The target is a VRR-NUC domain-containing protein from Bacillota, possibly just one domain of it: MRESTLERRLEREVRRLGGKAPKWVSPGNRGVPDRLVILPGGRTVYVELKAPGKPLQPLQRKWAKTLQELGHEVYKIDSNDDIDRFIAEVSGKAGDAR

The starting binder is a nanobody (VHH): AVQLQASGGGFVQPGGSLRLSCAASGFTSGNYTMGWFRQAPGKEREFVSAIRWRGGITYYADSVKGRFTISRDNSKNTVYLQMNSLRAEDTATYYCAASYVYLTRSPTDIYWGQGTQVTVSS

Predicted structure:
Amino acid sequence: MRESTLERRLEREVRRLGGKAPKWVSPGNRGVPDRLVILPGGRTVYVELKAPGKPLQPLQRKWAKTLQELGHEVYKIDSNDDIDRFIAEVSGKAGDAR
Amino acid sequence: AVQLQASGGGFVQPGGSLRLSCAASGFTSGNYTMGWFRQAPGKEREFVSAIRWRGGITYYADSVKGRFTISRDNSKNTVYLQMNSLRAEDTATYYCAASYVYLTRSPTDIYWGQGTQVTVSS
Repeated sequence: MRESTLERRLEREVRRLGGKAPKWVSPGNRGVPDRLVILPGGRTVYVELKAPGKPLQPLQRKWAKTLQELGHEVYKIDSNDDIDRFIAEVSGKAGDAR
Repeated sequence: AVQLQASGGGFVQPGGSLRLSCAASGFTSGNYTMGWFRQAPGKEREFVSAIRWRGGITYYADSVKGRFTISRDNSKNTVYLQMNSLRAEDTATYYCAASYVYLTRSPTDIYWGQGTQVTVSS
């Protein structure tokens, strides 16, 4: 399975929740997460999409740590099962953003 | 530096119970996941359970659902794994694990603690 297939599914599923999942491009800041997932209710989370089994690169790990320490959520998604779990968590079944 | 200190392993008869503890230090306030993996001799390390620090969302491998319960104590930066109805197949070294990245299964994205041995035998 390719990363681009996961990207299209993520965008579709987030749209079904009333959200947007645009790519995040930050010139000069290598390693930022691939996507901002913007959800109703003022919730934004960050998503790294990877080909199956691929780990985060060192700069991506550094950004993930920084974002989490600042109180933001970062998900790594490398499969359709990960998308299923992600959507279940952000669709109102998970309360950690409180 | 991030450090994870696991304890509570031991020897128990089938049907018995054990409670594992894992204390974390070096994590700042934030959204991270703590949990447990286990590895039996000759096998690959496998996921057991995890809990999100914020929100308390829990995850379990199918092989342990209904028997194991993960919980946390925020004031002590500690997670617990209550293991009930233990079986010989639960014999393994149990590793505490933590990550700033949700849903990862990649070992390099995970901070690992030292293992604690759990042995279930008659």

The site centers on the target's strand from Glu73 to Ile77. Around it lie a helix carrying Lys65 and Gln68, a helix carrying Asp82, Arg85 and Glu89, and a loop with Pro55 and Leu56. The binder's CDR3 runs along the strand, with CDR1 and CDR2 nearby. Numbering is sequential along each chain and follows no antibody scheme.

Every structure and every effect on binding described here is computed rather than measured. Each trial mutates the current lead, the best binder so far.

What happens with Tyr100→Lys, in CDR3? Predicted affinity falls. The tyrosine lies against the target's Lys65, Gln68 and Glu69. The variant cannot be placed reliably, so its contacts are unknown, though repulsion from the target's Lys65 is a plausible cause.

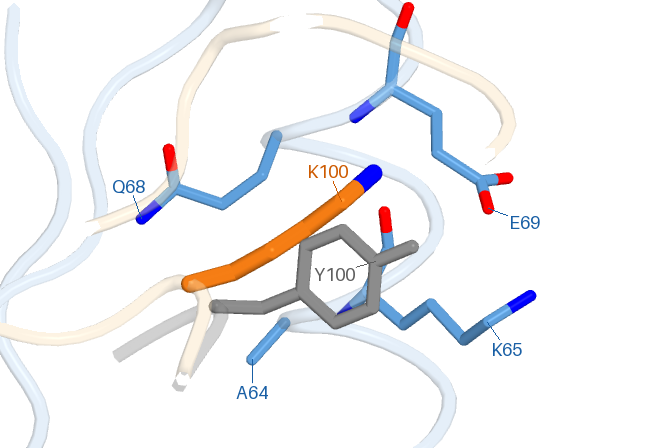
Tyr100→Lys is overlaid on the earlier pose, with the old side chain gray, the new one orange, and target Ala64, Lys65, Gln68 and Glu69 blue. The close-ups each come from a single predicted structure, whose polar contacts are dashed; the text counts only contacts that most of the models share.

How does Ser106→Gly, further along CDR3, fare? It is predicted to impair binding. The serine rests on the target's Pro55 and hydrogen-bonds to its Lys76. No dependable arrangement emerges for the variant, but glycine lacks the hydroxyl and may also loosen the loop.

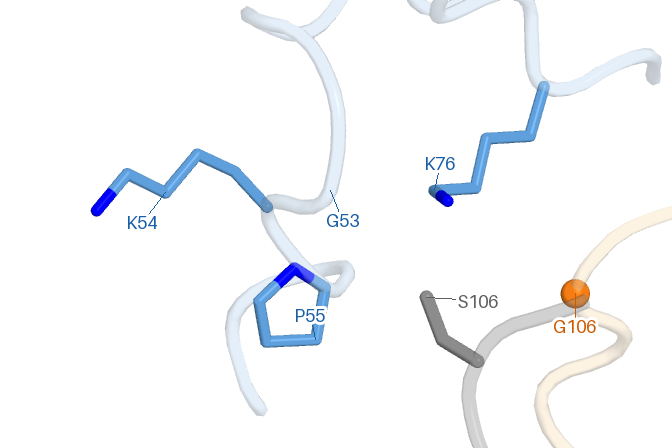
Ser106→Gly is shown with target Gly53, Lys54, Pro55 and Lys76.

What does an acid do in Thr104→Asp, also in CDR3? The calculation disfavors it. The threonine sits against the target's Lys76, which might seem a natural partner for aspartate, but the target's Asp78 and Asp82 are in the same region and could repel it. The variant's placement is too uncertain to tell.

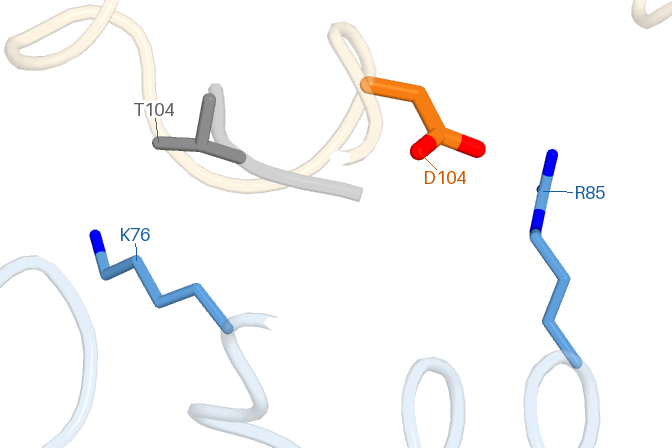
Thr104→Asp is overlaid on the earlier pose, beside target Lys76 and Arg85.

What follows from Ile110→Tyr, near the end of CDR3? Predicted affinity rises sharply, and this variant becomes the current lead. Neither residue keeps a lasting contact with the target. Elsewhere, binder Ile57 meets target Glu89, while binder Asn31 loses a backbone hydrogen bond to target Gln68. These shifts do not explain so large a gain; perhaps tyrosine supports the shape of CDR3.

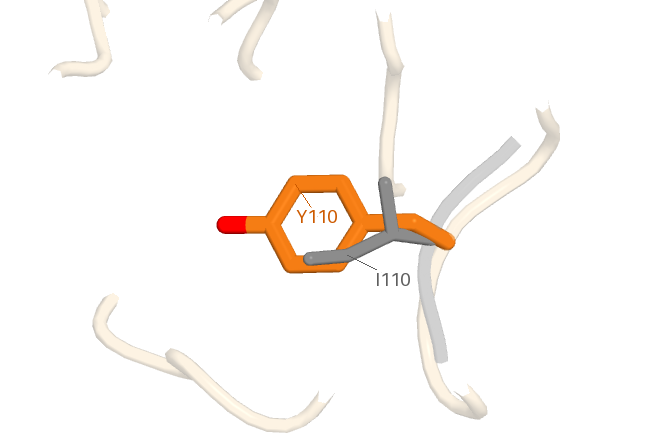
Ile110→Tyr is shown with no target residue near enough to draw.

How does Thr104→Gln compare with the current lead? It is predicted to bind worse. Glutamine still lies against the target's Lys76, and binder Thr108 gains a hydrogen bond to that lysine, but binder Val101 loses its packing with target Leu56 and Tyr75, among other shifts. With aspartate also disfavored, the compact, branched threonine may simply fit this stretch best.

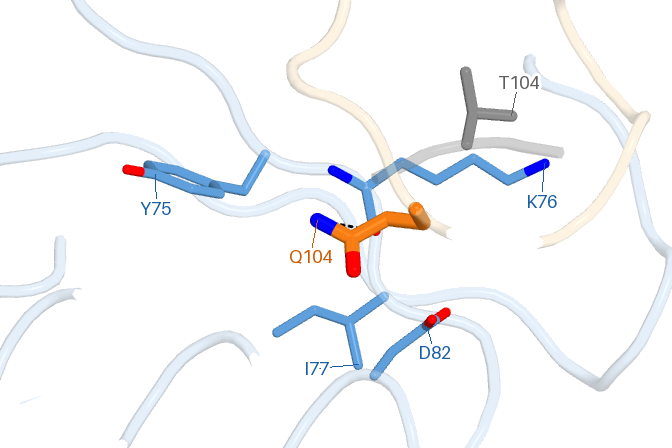
Thr104→Gln is shown with target Tyr75, Lys76, Ile77 and Asp82.

What is the effect of Tyr102→Arg, where CDR3 pairs with the target's strand? It is predicted to be very harmful. The tyrosine lies over the target's Glu73 and Tyr75 and makes backbone hydrogen bonds with its Val74 and Lys76. Arginine retains these contacts, adding a salt bridge to Glu73 and a hydrogen bond to Tyr75, but it also approaches the target's Arg43. Repulsion and the loss of the ring probably outweigh the new bonds.

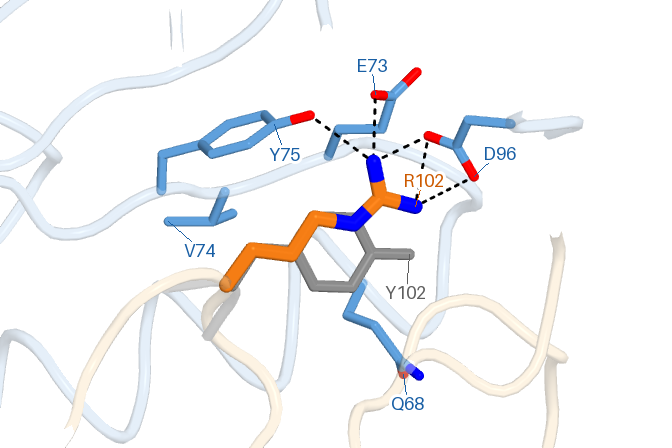
Tyr102→Arg is shown with target Gln68, Glu73, Val74 and Tyr75.

What does Tyr100→Pro do? Predicted affinity is about unchanged, and the current lead stays. Proline fits against the target's Ala64, Lys65 and Gln68. The backbone hydrogen bond to Gln68 disappears, while binder Ser29 gains a bond to that residue. An aromatic ring appears dispensable here.

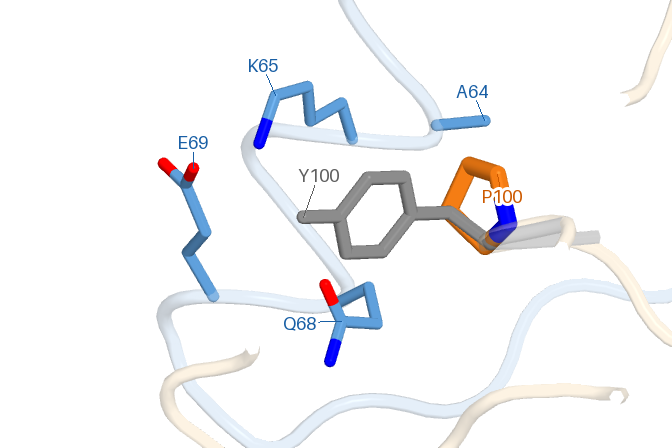
Tyr100→Pro is shown with target Ala64, Lys65, Gln68 and Glu69.

How is a negative charge received in Tyr102→Glu? Predicted affinity falls steeply, and the variant has no trustworthy placement. Glutamate removes the ring that covered the target's Glu73 and Tyr75 and would put one acid beside another. Since either charge is costly, the ring is probably what matters.

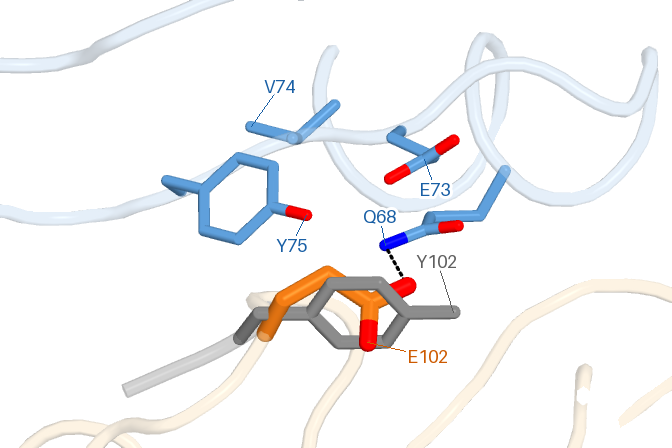
Tyr102→Glu is shown with target Gln68, Glu73, Val74 and Tyr75.

And a negative charge in Tyr100→Asp? This is predicted to improve binding, and it joins Tyr110 in the current lead. Aspartate nestles against the target's Ala64, Lys65 and Gln68, hydrogen-bonding to Gln68 through its side chain where tyrosine used the backbone. Binder Asn31 also settles onto target His72 and Glu73, but it does so with proline too. The order of aspartate, then tyrosine or proline, then lysine suggests that negative charge suits the surroundings of target Lys65, although no salt bridge is seen.

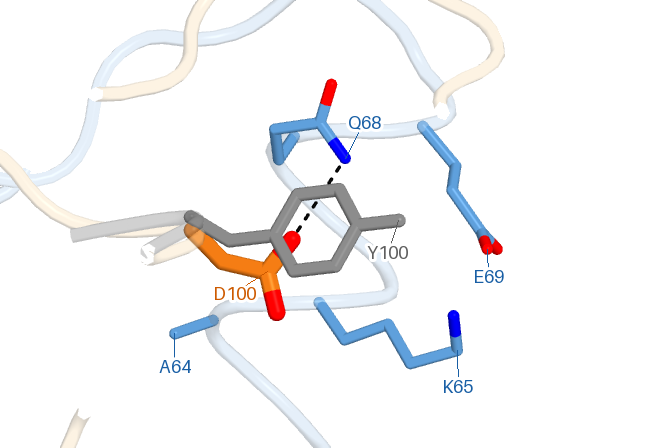
Tyr100→Asp is shown with target Ala64, Lys65, Gln68 and Glu69.

What comes of exchanging basic residues in CDR3 with Arg105→Lys? The mutation is predicted to be harmless, but brings no gain and is not kept. Arginine forms salt bridges with the target's Asp78 and Asp82 while lying close to its Arg85. Lysine keeps only the Asp82 bridge but avoids the like charge, and these effects may cancel.

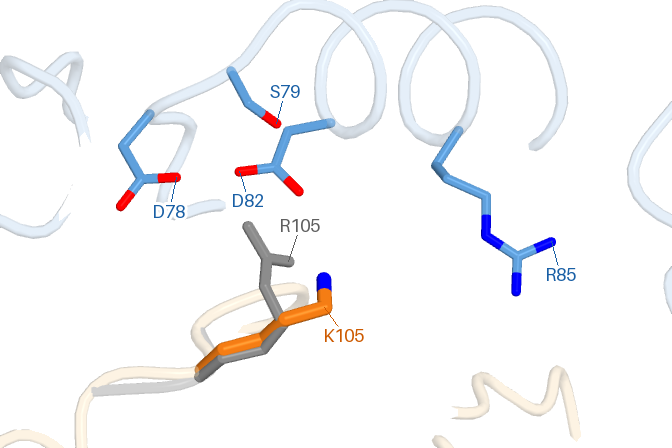
Arg105→Lys is shown with target Asp78, Ser79, Asp82 and Arg85.

What about Arg105→Gly? The calculation strongly disfavors it. Glycine has no stable contact with the target, so the bridges to its Asp78 and Asp82 vanish. More distant links go too, including the bridge from binder Arg52 to target Glu73. Taken with lysine, this points to a need for positive charge at the acidic patch.

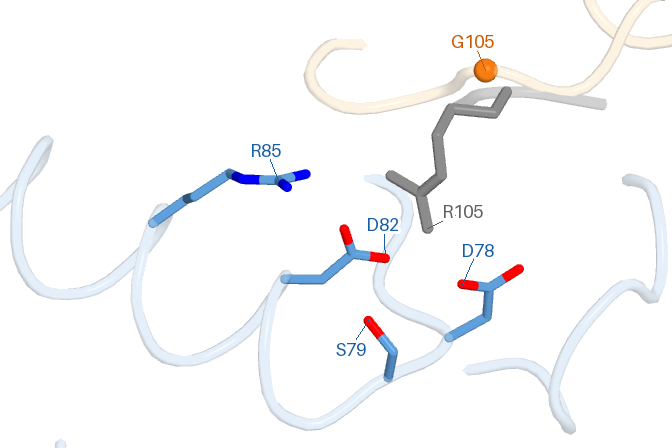
Arg105→Gly is shown with target Asp78, Ser79, Asp82 and Arg85.

How does the binder respond to Asp109→Tyr, in CDR3? It is predicted to bind much worse. The aspartate tucks against the target's Pro55 and Leu56, hydrogen-bonds to the Leu56 backbone and forms a salt bridge with target Lys76. The variant's geometry is unresolved, but a bulky, neutral ring is unlikely to reproduce that arrangement.

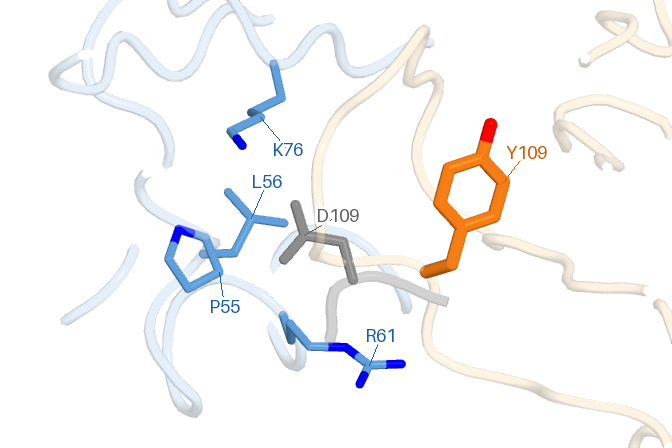
Asp109→Tyr is overlaid on the earlier pose, beside target Pro55, Leu56, Arg61 and Lys76.

What happens in CDR1 with Asn31→Gly? It is predicted to impair binding severely. Asparagine hydrogen-bonds to the backbone of the target's Gly71 and His72, whereas glycine only grazes its Gln68. Binder Arg105 also loses its salt bridges, which suggests that the asparagine helps hold the whole nanobody in position.

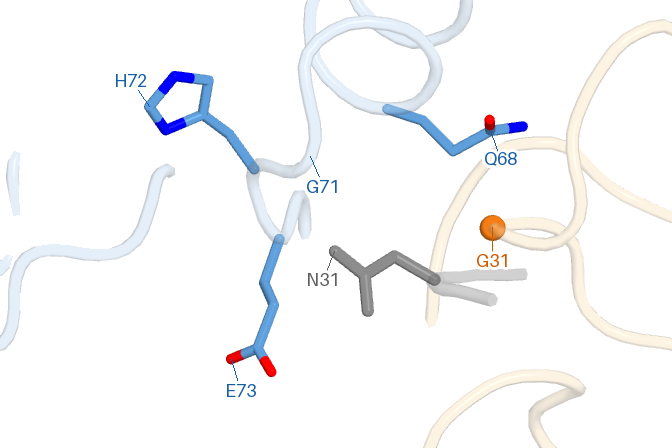
Asn31→Gly is shown with target Gln68, Gly71, His72 and Glu73.

What does Arg54→Asn do in CDR2? Predicted affinity holds roughly level, and the current lead is retained. The arginine's salt bridge to target Glu73 is lost, and asparagine makes no persistent contact in its place. The bridge may be redundant, since binder Arg52 pairs with the same glutamate.

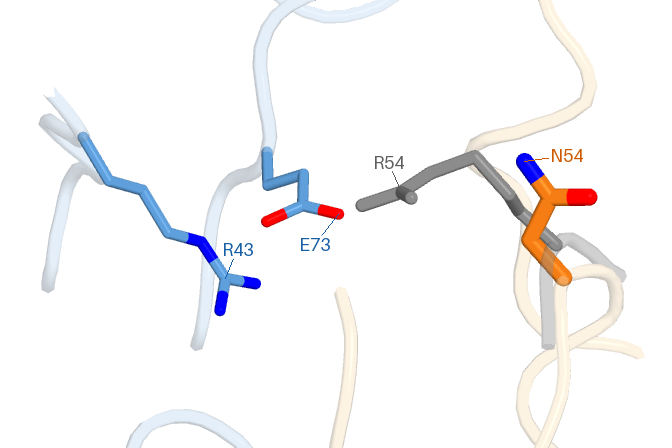
Arg54→Asn is shown with target Arg43 and Glu73.

How does Ile57→Tyr, also in CDR2, turn out? It is favored by the calculation and enters the current lead. Both side chains rest against the target's Glu89, and binder Tyr102 gains a hydrogen bond to target Glu73. The broader ring may cover the helix better, but the contacts leave the cause open.

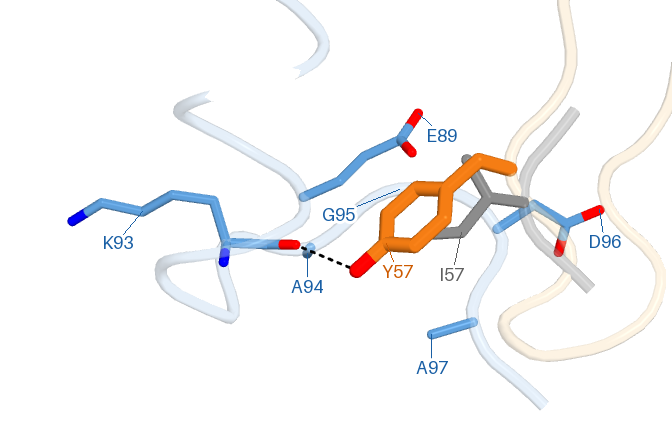
Ile57→Tyr is shown with target Glu89 and Lys93 through Ala97.

What is the result of removing a hydroxyl with Tyr102→Phe? The variant is predicted to bind about equally well, so tyrosine stays. Phenylalanine loses the hydrogen bond to the target's Glu73 but preserves the packing with its Glu73 and Tyr75, along with the backbone pairing. This supports the inference that the ring matters much more than the hydroxyl.

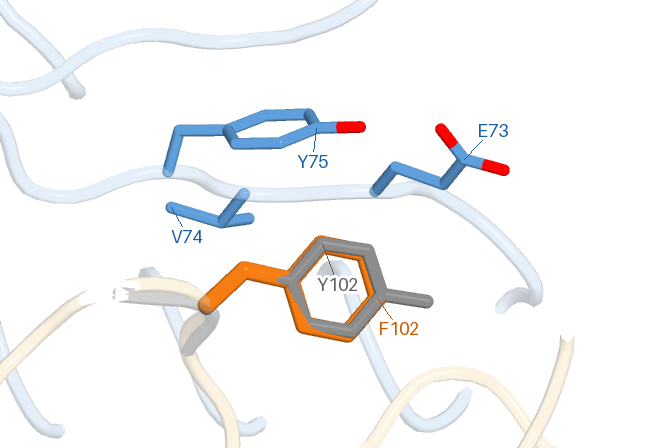
Tyr102→Phe is shown with target Glu73, Val74 and Tyr75.

The best design overall carries Ile57→Tyr + Tyr100→Asp + Ile110→Tyr. It is predicted to bind far better than the start, and its interface is modelled with confidence.

Its sequence is: AVQLQASGGGFVQPGGSLRLSCAASGFTSGNYTMGWFRQAPGKEREFVSAIRWRGGYTYYADSVKGRFTISRDNSKNTVYLQMNSLRAEDTATYYCAASDVYLTRSPTDYYWGQGTQVTVSS

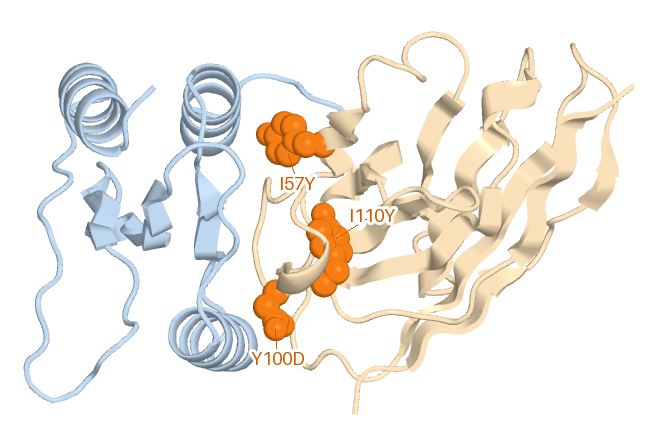
The final complex shows the target in pale blue and the binder in pale orange, with binder Tyr57, Asp100 and Tyr110 as orange spheres.

Against this target, the predictions favor a CDR3 that pairs with the backbone of the central strand and lays an aromatic ring, from position 102, over target Glu73 and Tyr75. They favor arginine or lysine at binder position 105, facing target Asp82, and the binder's small Thr104, Ser106 and Asp109 around target Lys76. Aspartate at binder position 100 suits the helix bearing target Lys65 and Gln68, and binder Asn31 holds the adjoining loop by its backbone. Tyrosine is preferred to isoleucine at binder position 57 and especially at 110, even though the latter has no sustained contact with the target.

In the binder, the predictions disfavor a charged residue at 102, lysine at 100, aspartate or glutamine at 104, a bulky ring at 109, and glycine at 31, 105 or 106.